# Reading a minibinder's interface with a PbsX family regulator

The starting design is a 76-residue helical minibinder that rests its first two helices against a PbsX family transcriptional regulator from Bifidobacterium.

Target sequence: MSIKSERVRKGLTQQQLADKVPSMTRGRIAAYETGAIDVGNMTLDMALRFLEAFGRKALARQVRAVLIESPEGSKENDAK

Starting design: MSEERLKRFVEILLENADEPGLSPLLIVIVKRAAEASPELQEEIKKLVENNPKVFGKIPDELLEILERIREERESQ

Predicted starting complex, target first:
């Protein structure tokens, strides 16, 4: 499981990973790792929270900036 | 979506596509991006088709997801 592989690579227990992701439990982490819950169906926000928990806050911020936070891509802000 | 934001997202994917531990999370991100933006769907498809070695073992899965999203959009 790719989530398990990164968790183990970072030296985190399932509980430690759950503590880093809002509203997550150790049991739900275990379910993702066994395939009882399909990782491919998680929301964008949840995927970004996992990235943050794995220490990729800059990546998560970059993705949010492109996909969520700006309604337009120009350099000018209209909606102050 | 602006052309600059499209290019920015493509660069983000290229910089992170070869991290195997992140592949399931990148797949989710790509799926949600393609669902939200037909422009991103087309650019991501081109990126994956042109750089299959960079994306490792997930290019077939990504292309199937992108094609499914395109078919659903066009059935509207």
């Amino acid at each position: 499981m790719s989530i398990k592989s990164e968790r183990v690579r970072k030296g985190l227990t399932q509980q430690q990973l759950a503590d880093k992701v809002p509203s997550m439990t150790r049991g739900r982490i275990a379910a993702y790792e066994t395939g009882a819950i399909d990782v491919g169906n998680m929301t964008l926000d949840m995927a970004l929270r996992f990235l943050e928990a794995f220490g990729r806050k800059a990546l998560a911020r970059q993705v949010r900036a492109v996909l969520i936070e700006s309604p337009e891509g120009s350099k000018e802000n209209d909606a102050k | 979506m602006s052309e600059e934001r499209l290019k920015r997202f493509v660069e983000i994917l290229l910089e992170n596509a070869d991290e195997p531990g992140l592949s399931p999370l990148l797949i989710v991100i790509v799926k949600r991006a393609a669902e939200a933006s037909p422009e991103l769907q087309e650019e991501i498809k081109k990126l994956v088709e042109n750089n299959p070695k960079v994306f490792g073992k997930i290019p077939d899965e990504l292309l199937e997801i992108l094609e499914r999203i395109r078919e659903e959009r066009e059935s509207q």

All structures and binding effects here are computed, not measured.

On binder helix 1, R8 and F9 lie against target V66, and I12 meets target Q62. In the following loop, E19 forms a salt bridge with target R56. Helix 2 sets L25 among target M42, A47, F50, L51 and F54, while binder K31 and R32 make hydrogen bonds around target N41.

Each variant swaps binder residues in the template, the best design so far.

## Variant 1

What follows from I to P at position 12, P to I at 24 and L to V at 25?

Prediction: A large loss, with no reliable placement on the target. Proline may disrupt helix 1 where I12 meets target Q62, and valine reaches less far into the hydrophobic patch around target F50. The swap at 24, beside target S2, could also contribute.

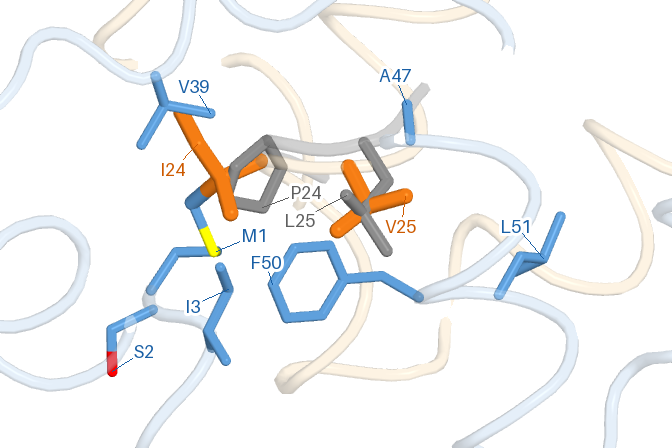
L to V at 25 and P to I at 24 near target S2, F50 and L51, with old side chains gray, new ones orange and target residues blue. Each close-up shows one of several predicted models, with close polar atoms joined by dashes; the text follows the consensus of the predictions, so the two can differ.

## Variant 2

How do E to T at position 4, I to V at 12 and L to M at 22 fare?

Prediction: They are expected to impair binding. V12 still meets target Q62, M22 adds target E6 to its neighbors, and T4 makes no lasting contact. Elsewhere, binder R8 and V28 lose target V66 and G40 respectively, perhaps reflecting a shifted fit.

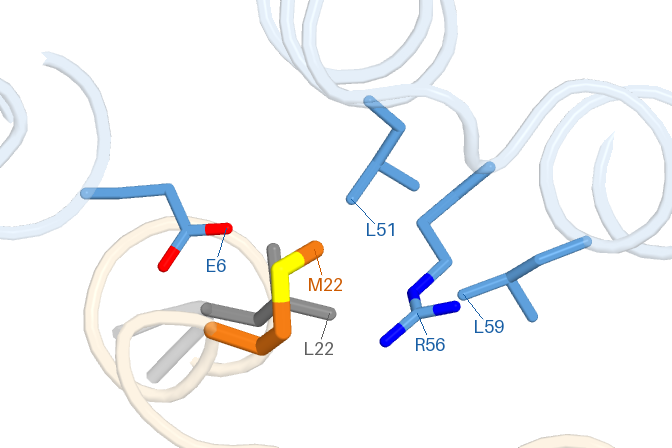
L to M at 22 beside target E6, L51 and R56.

## Variant 3

What happens with L to V at position 25 and R to M at 32?

Prediction: The pair is modelled as severely damaging, leaving the complex uncertain. Valine probably underfills leucine's patch, and methionine cannot replace arginine's hydrogen bonds to the backbone of target N41 and M42. Either could be responsible.

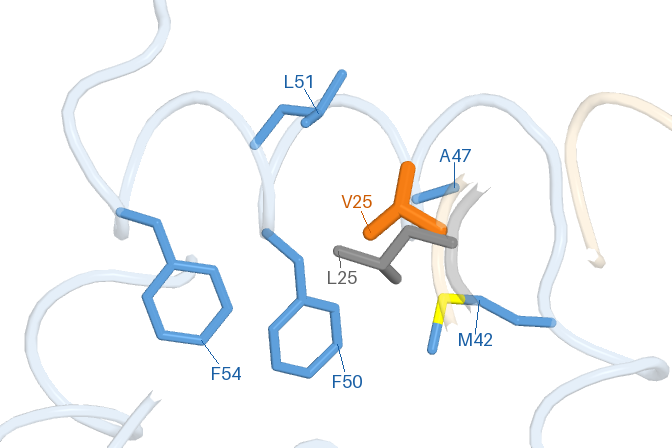
L to V at 25 among target M42, A47, F50, L51 and F54.

## Variant 4

What about E to R at position 3 and E to D at 19?

Prediction: These swaps are expected to improve binding, and the variant becomes the template. The shorter D19 keeps the salt bridge to target R56, while position 3 has no stable contact before or after. The contacts do not explain the gain.

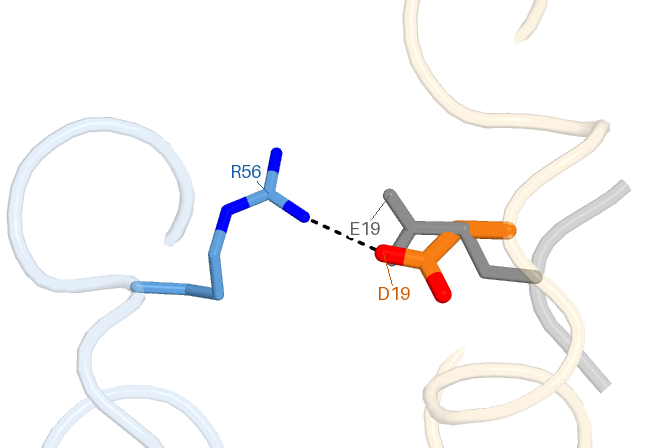
E to D at 19 beside target R56.

## Variant 5

How does the template respond to I to R at position 12 and A to K at 33?

Prediction: A large computed loss, with no dependable binding geometry. In the template, I12 touches target Q62 and A33 touches target L67. Long, charged side chains may fit poorly where these nonpolar ones sit.

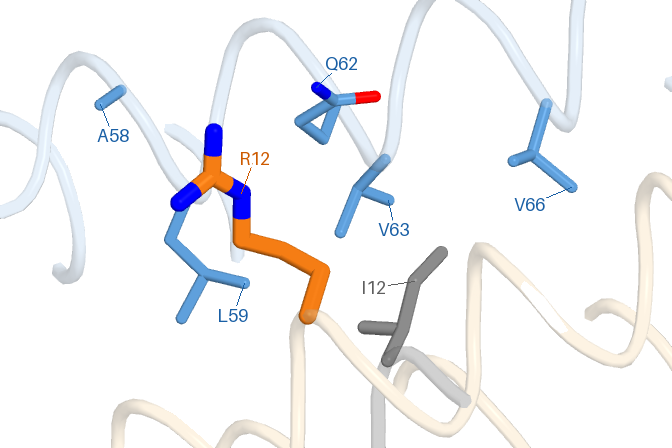
I to R at 12 near target L59, Q62 and V66.

## Variant 6

What comes of E to A at position 4, R to K at 5 and K to T at 45?

Prediction: The set is modelled as beneficial, and all three swaps join the template. K5 stays against target V66 but gives up arginine's hydrogen bonds to the backbone of target A65, V66 and E69. Positions 4 and 45 have no persistent target partners, so the source of the gain is unclear.

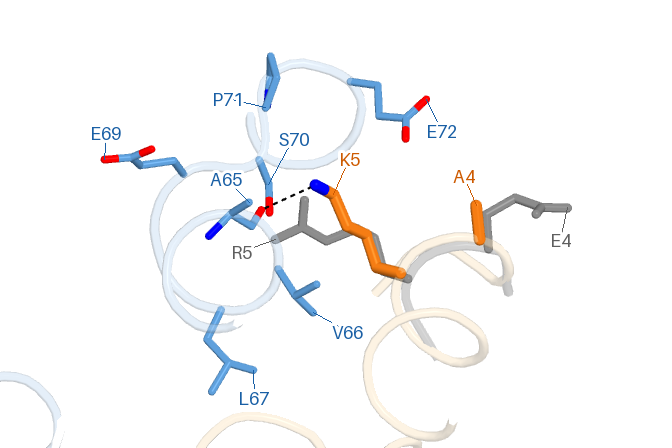
R to K at 5 and E to A at 4 near target A65, V66 and E69.

## Variant 7

What do P to A at position 24 and K to P at 57 do?

Prediction: They are expected to impair binding sharply. A24 retains proline's contacts with target M1 and S2, and loop position 57 stays off the interface. Binder F9 loses target V66, though other contacts form. Both swaps alter backbone flexibility, which may matter here.

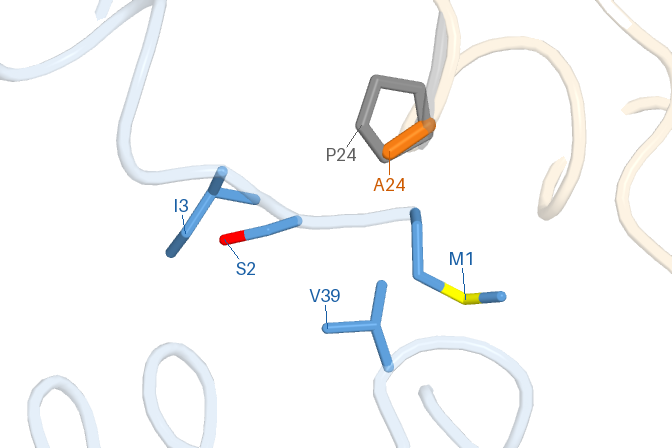
P to A at 24 beside target M1 and S2.

## Variant 8

What if S to A at position 23 accompanies P to A at 24?

Prediction: The pair is modelled as strongly deleterious. A24 keeps target M1 but loses target S2, and position 23 has no regular partner either way. Serine and proline often favor the start of a helix, so helix 2 may be less well set up.

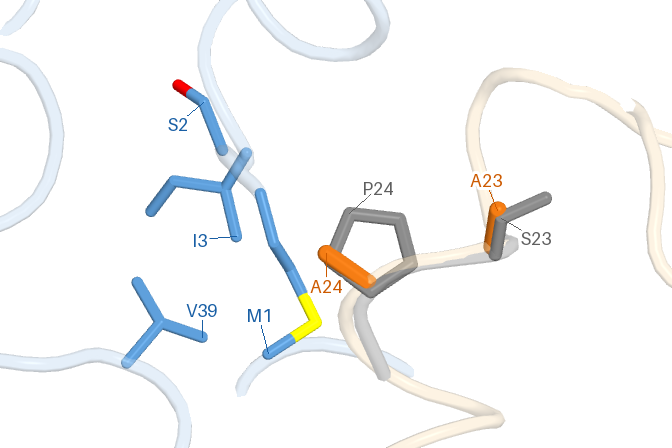
P to A at 24 and S to A at 23 near target M1, S2 and I3.

## Variant 9

How do M to P at position 1, P to A at 24 and L to A at 25 fare?

Prediction: A steep loss is expected. A25 retains target L51 but no longer reaches target A47, F50 or F54, probably leaving a cavity. A24 only grazes the target, and P1 loses methionine's faint contacts, so the cost may be shared.

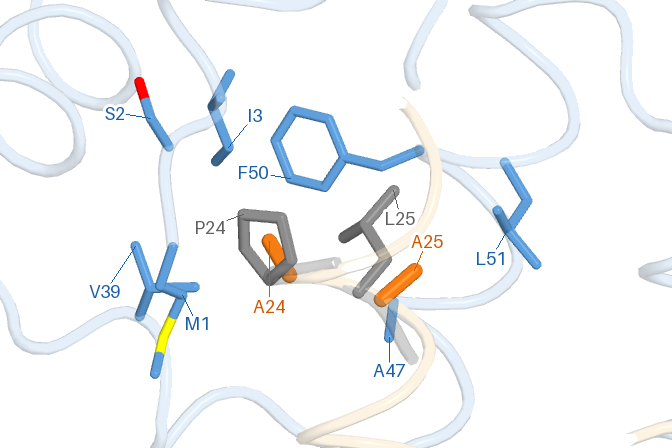
L to A at 25 and P to A at 24 near target S2, A47, F50 and L51.

## Variant 10

What follows from I to K at position 29 and E to R at 61?

Prediction: Modelled binding is badly impaired, and no convincing arrangement emerges. I29 rests on target L48, a greasy site where burying lysine's charge is probably costly. E61 only brushes target M1, making its swap a less obvious cause.

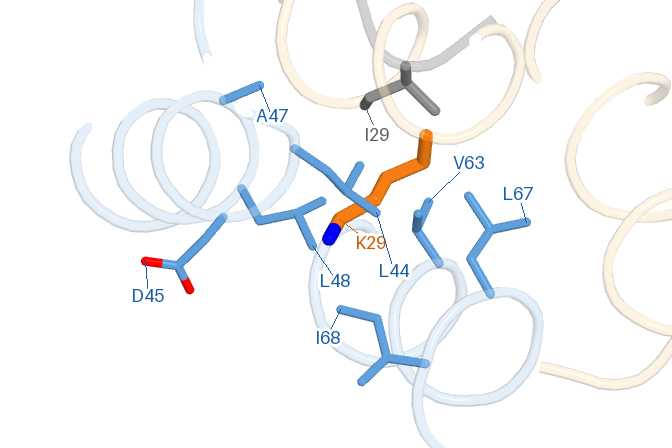
I to K at 29, overlaid on the template's pose, near target L44, L48 and V63.

## Variant 11

What happens with L to M at position 22 and R to K at 32?

Prediction: Together they are expected to be highly damaging. K32 touches target T43 and L44 but loses the hydrogen bonds to the backbone of target N41 and M42, suggesting that charge alone cannot replace arginine's branched head. M22 again reaches target E6 and may add to the loss.

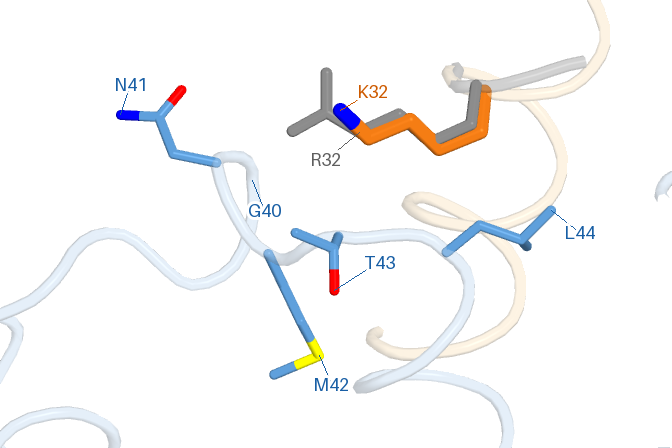
R to K at 32 beside target N41, M42, T43 and L44.

## Variant 12

What about K to R at position 7, S to A at 23 and I to V at 44?

Prediction: A large computed loss, which the contacts leave unexplained. None of the original residues holds the target, and among the replacements only A23 skims it, at target M1. The binder's own fold may be affected.

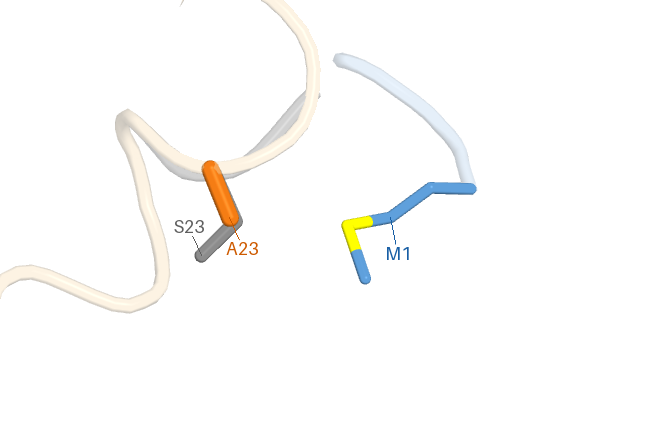
S to A at 23 beside target M1.

## Variant 13

How does the template take K to V at position 5 and I to Y at 27?

Prediction: The swaps are modelled as very deleterious. V5 still meets target V66, and Y27 keeps target M1 while adding target G40. The lost charge or the bulky ring might be responsible; extra contact need not mean a better fit.

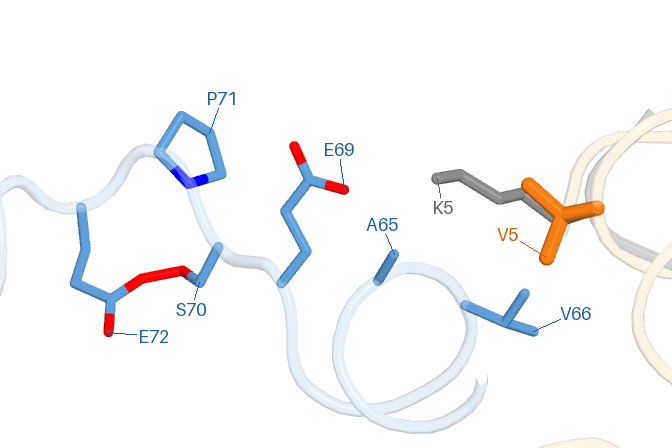
K to V at 5 near target V66, E69 and E72.

## Variant 14

What comes of P to A at position 24 with I to P at 27?

Prediction: The pair is expected to be roughly neutral, and the template stays. A24 keeps target M1 and S2, while P27 loses isoleucine's contact with target M1. Nearby contacts rearrange, with binder P20 reaching target R9. Alanine at 24 is thus tolerated in at least one modelled setting.

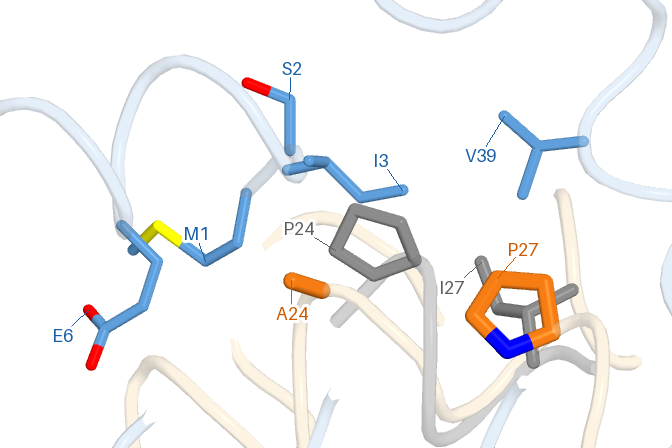
P to A at 24 and I to P at 27 near target M1, S2 and V39.

## Variant 15

What do D to E at position 60, L to A at 62 and S to A at 75 do?

Prediction: They are expected to impair binding greatly. All lie on helix 4, without sustained target contact before or after. The interface offers no explanation, though trimming L62 might weaken the binder's internal packing.

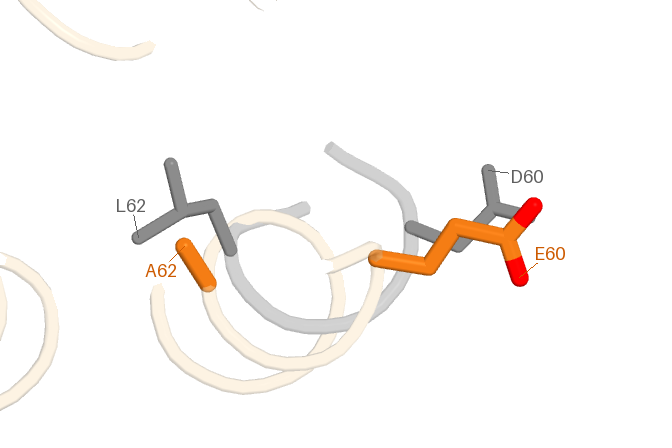
D to E at 60 and L to A at 62, with no target residue close enough to draw.

## Variant 16

What follows from D to G at position 18, L to A at 22 and L to D at 25?

Prediction: A large loss, with the binder's placement unresolved. Alanine shortens the side chain that meets target L51 and R56, and aspartate would bring charge to the patch around target F50 and F54. Glycine may also loosen the loop at 18, outside the contact surface.

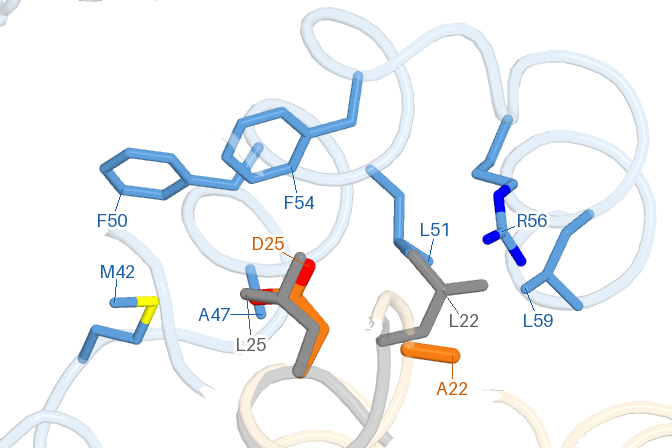
L to D at 25 and L to A at 22 near target F50, L51, F54 and R56.

## The resulting design and what the target favors

Variant 6 is the best overall, with a confidently modelled interface and a large predicted gain over the start. It carries E to R at position 3, E to A at 4, R to K at 5, E to D at 19 and K to T at 45.

Final design: MSRAKLKRFVEILLENADDPGLSPLLIVIVKRAAEASPELQEEITKLVENNPKVFGKIPDELLEILERIREERESQ

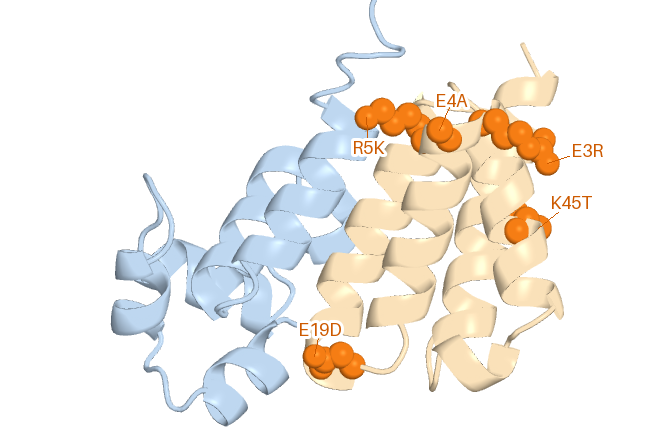
The final complex, with the target pale blue, the binder pale orange and side chains that differ from the start as orange spheres.

Because every variant combines swaps, preferences at single positions are inferences. The predictions favor a hydrophobic face on helix 2, with leucine at 25 against target A47, F50, L51 and F54, flanked by binder L22, V28, I29 and a small A33. Binder F9 and I12 extend this face along helix 1.

At the edges, they favor an acidic residue at 19 for target R56, lysine at 31 for target N41, and arginine at 32 for the backbone of target N41 and M42. They disfavor shrinking L25, placing charge at 12, 25, 29 or 33, and disturbing possible supports of the binder's fold, such as S23 and L62.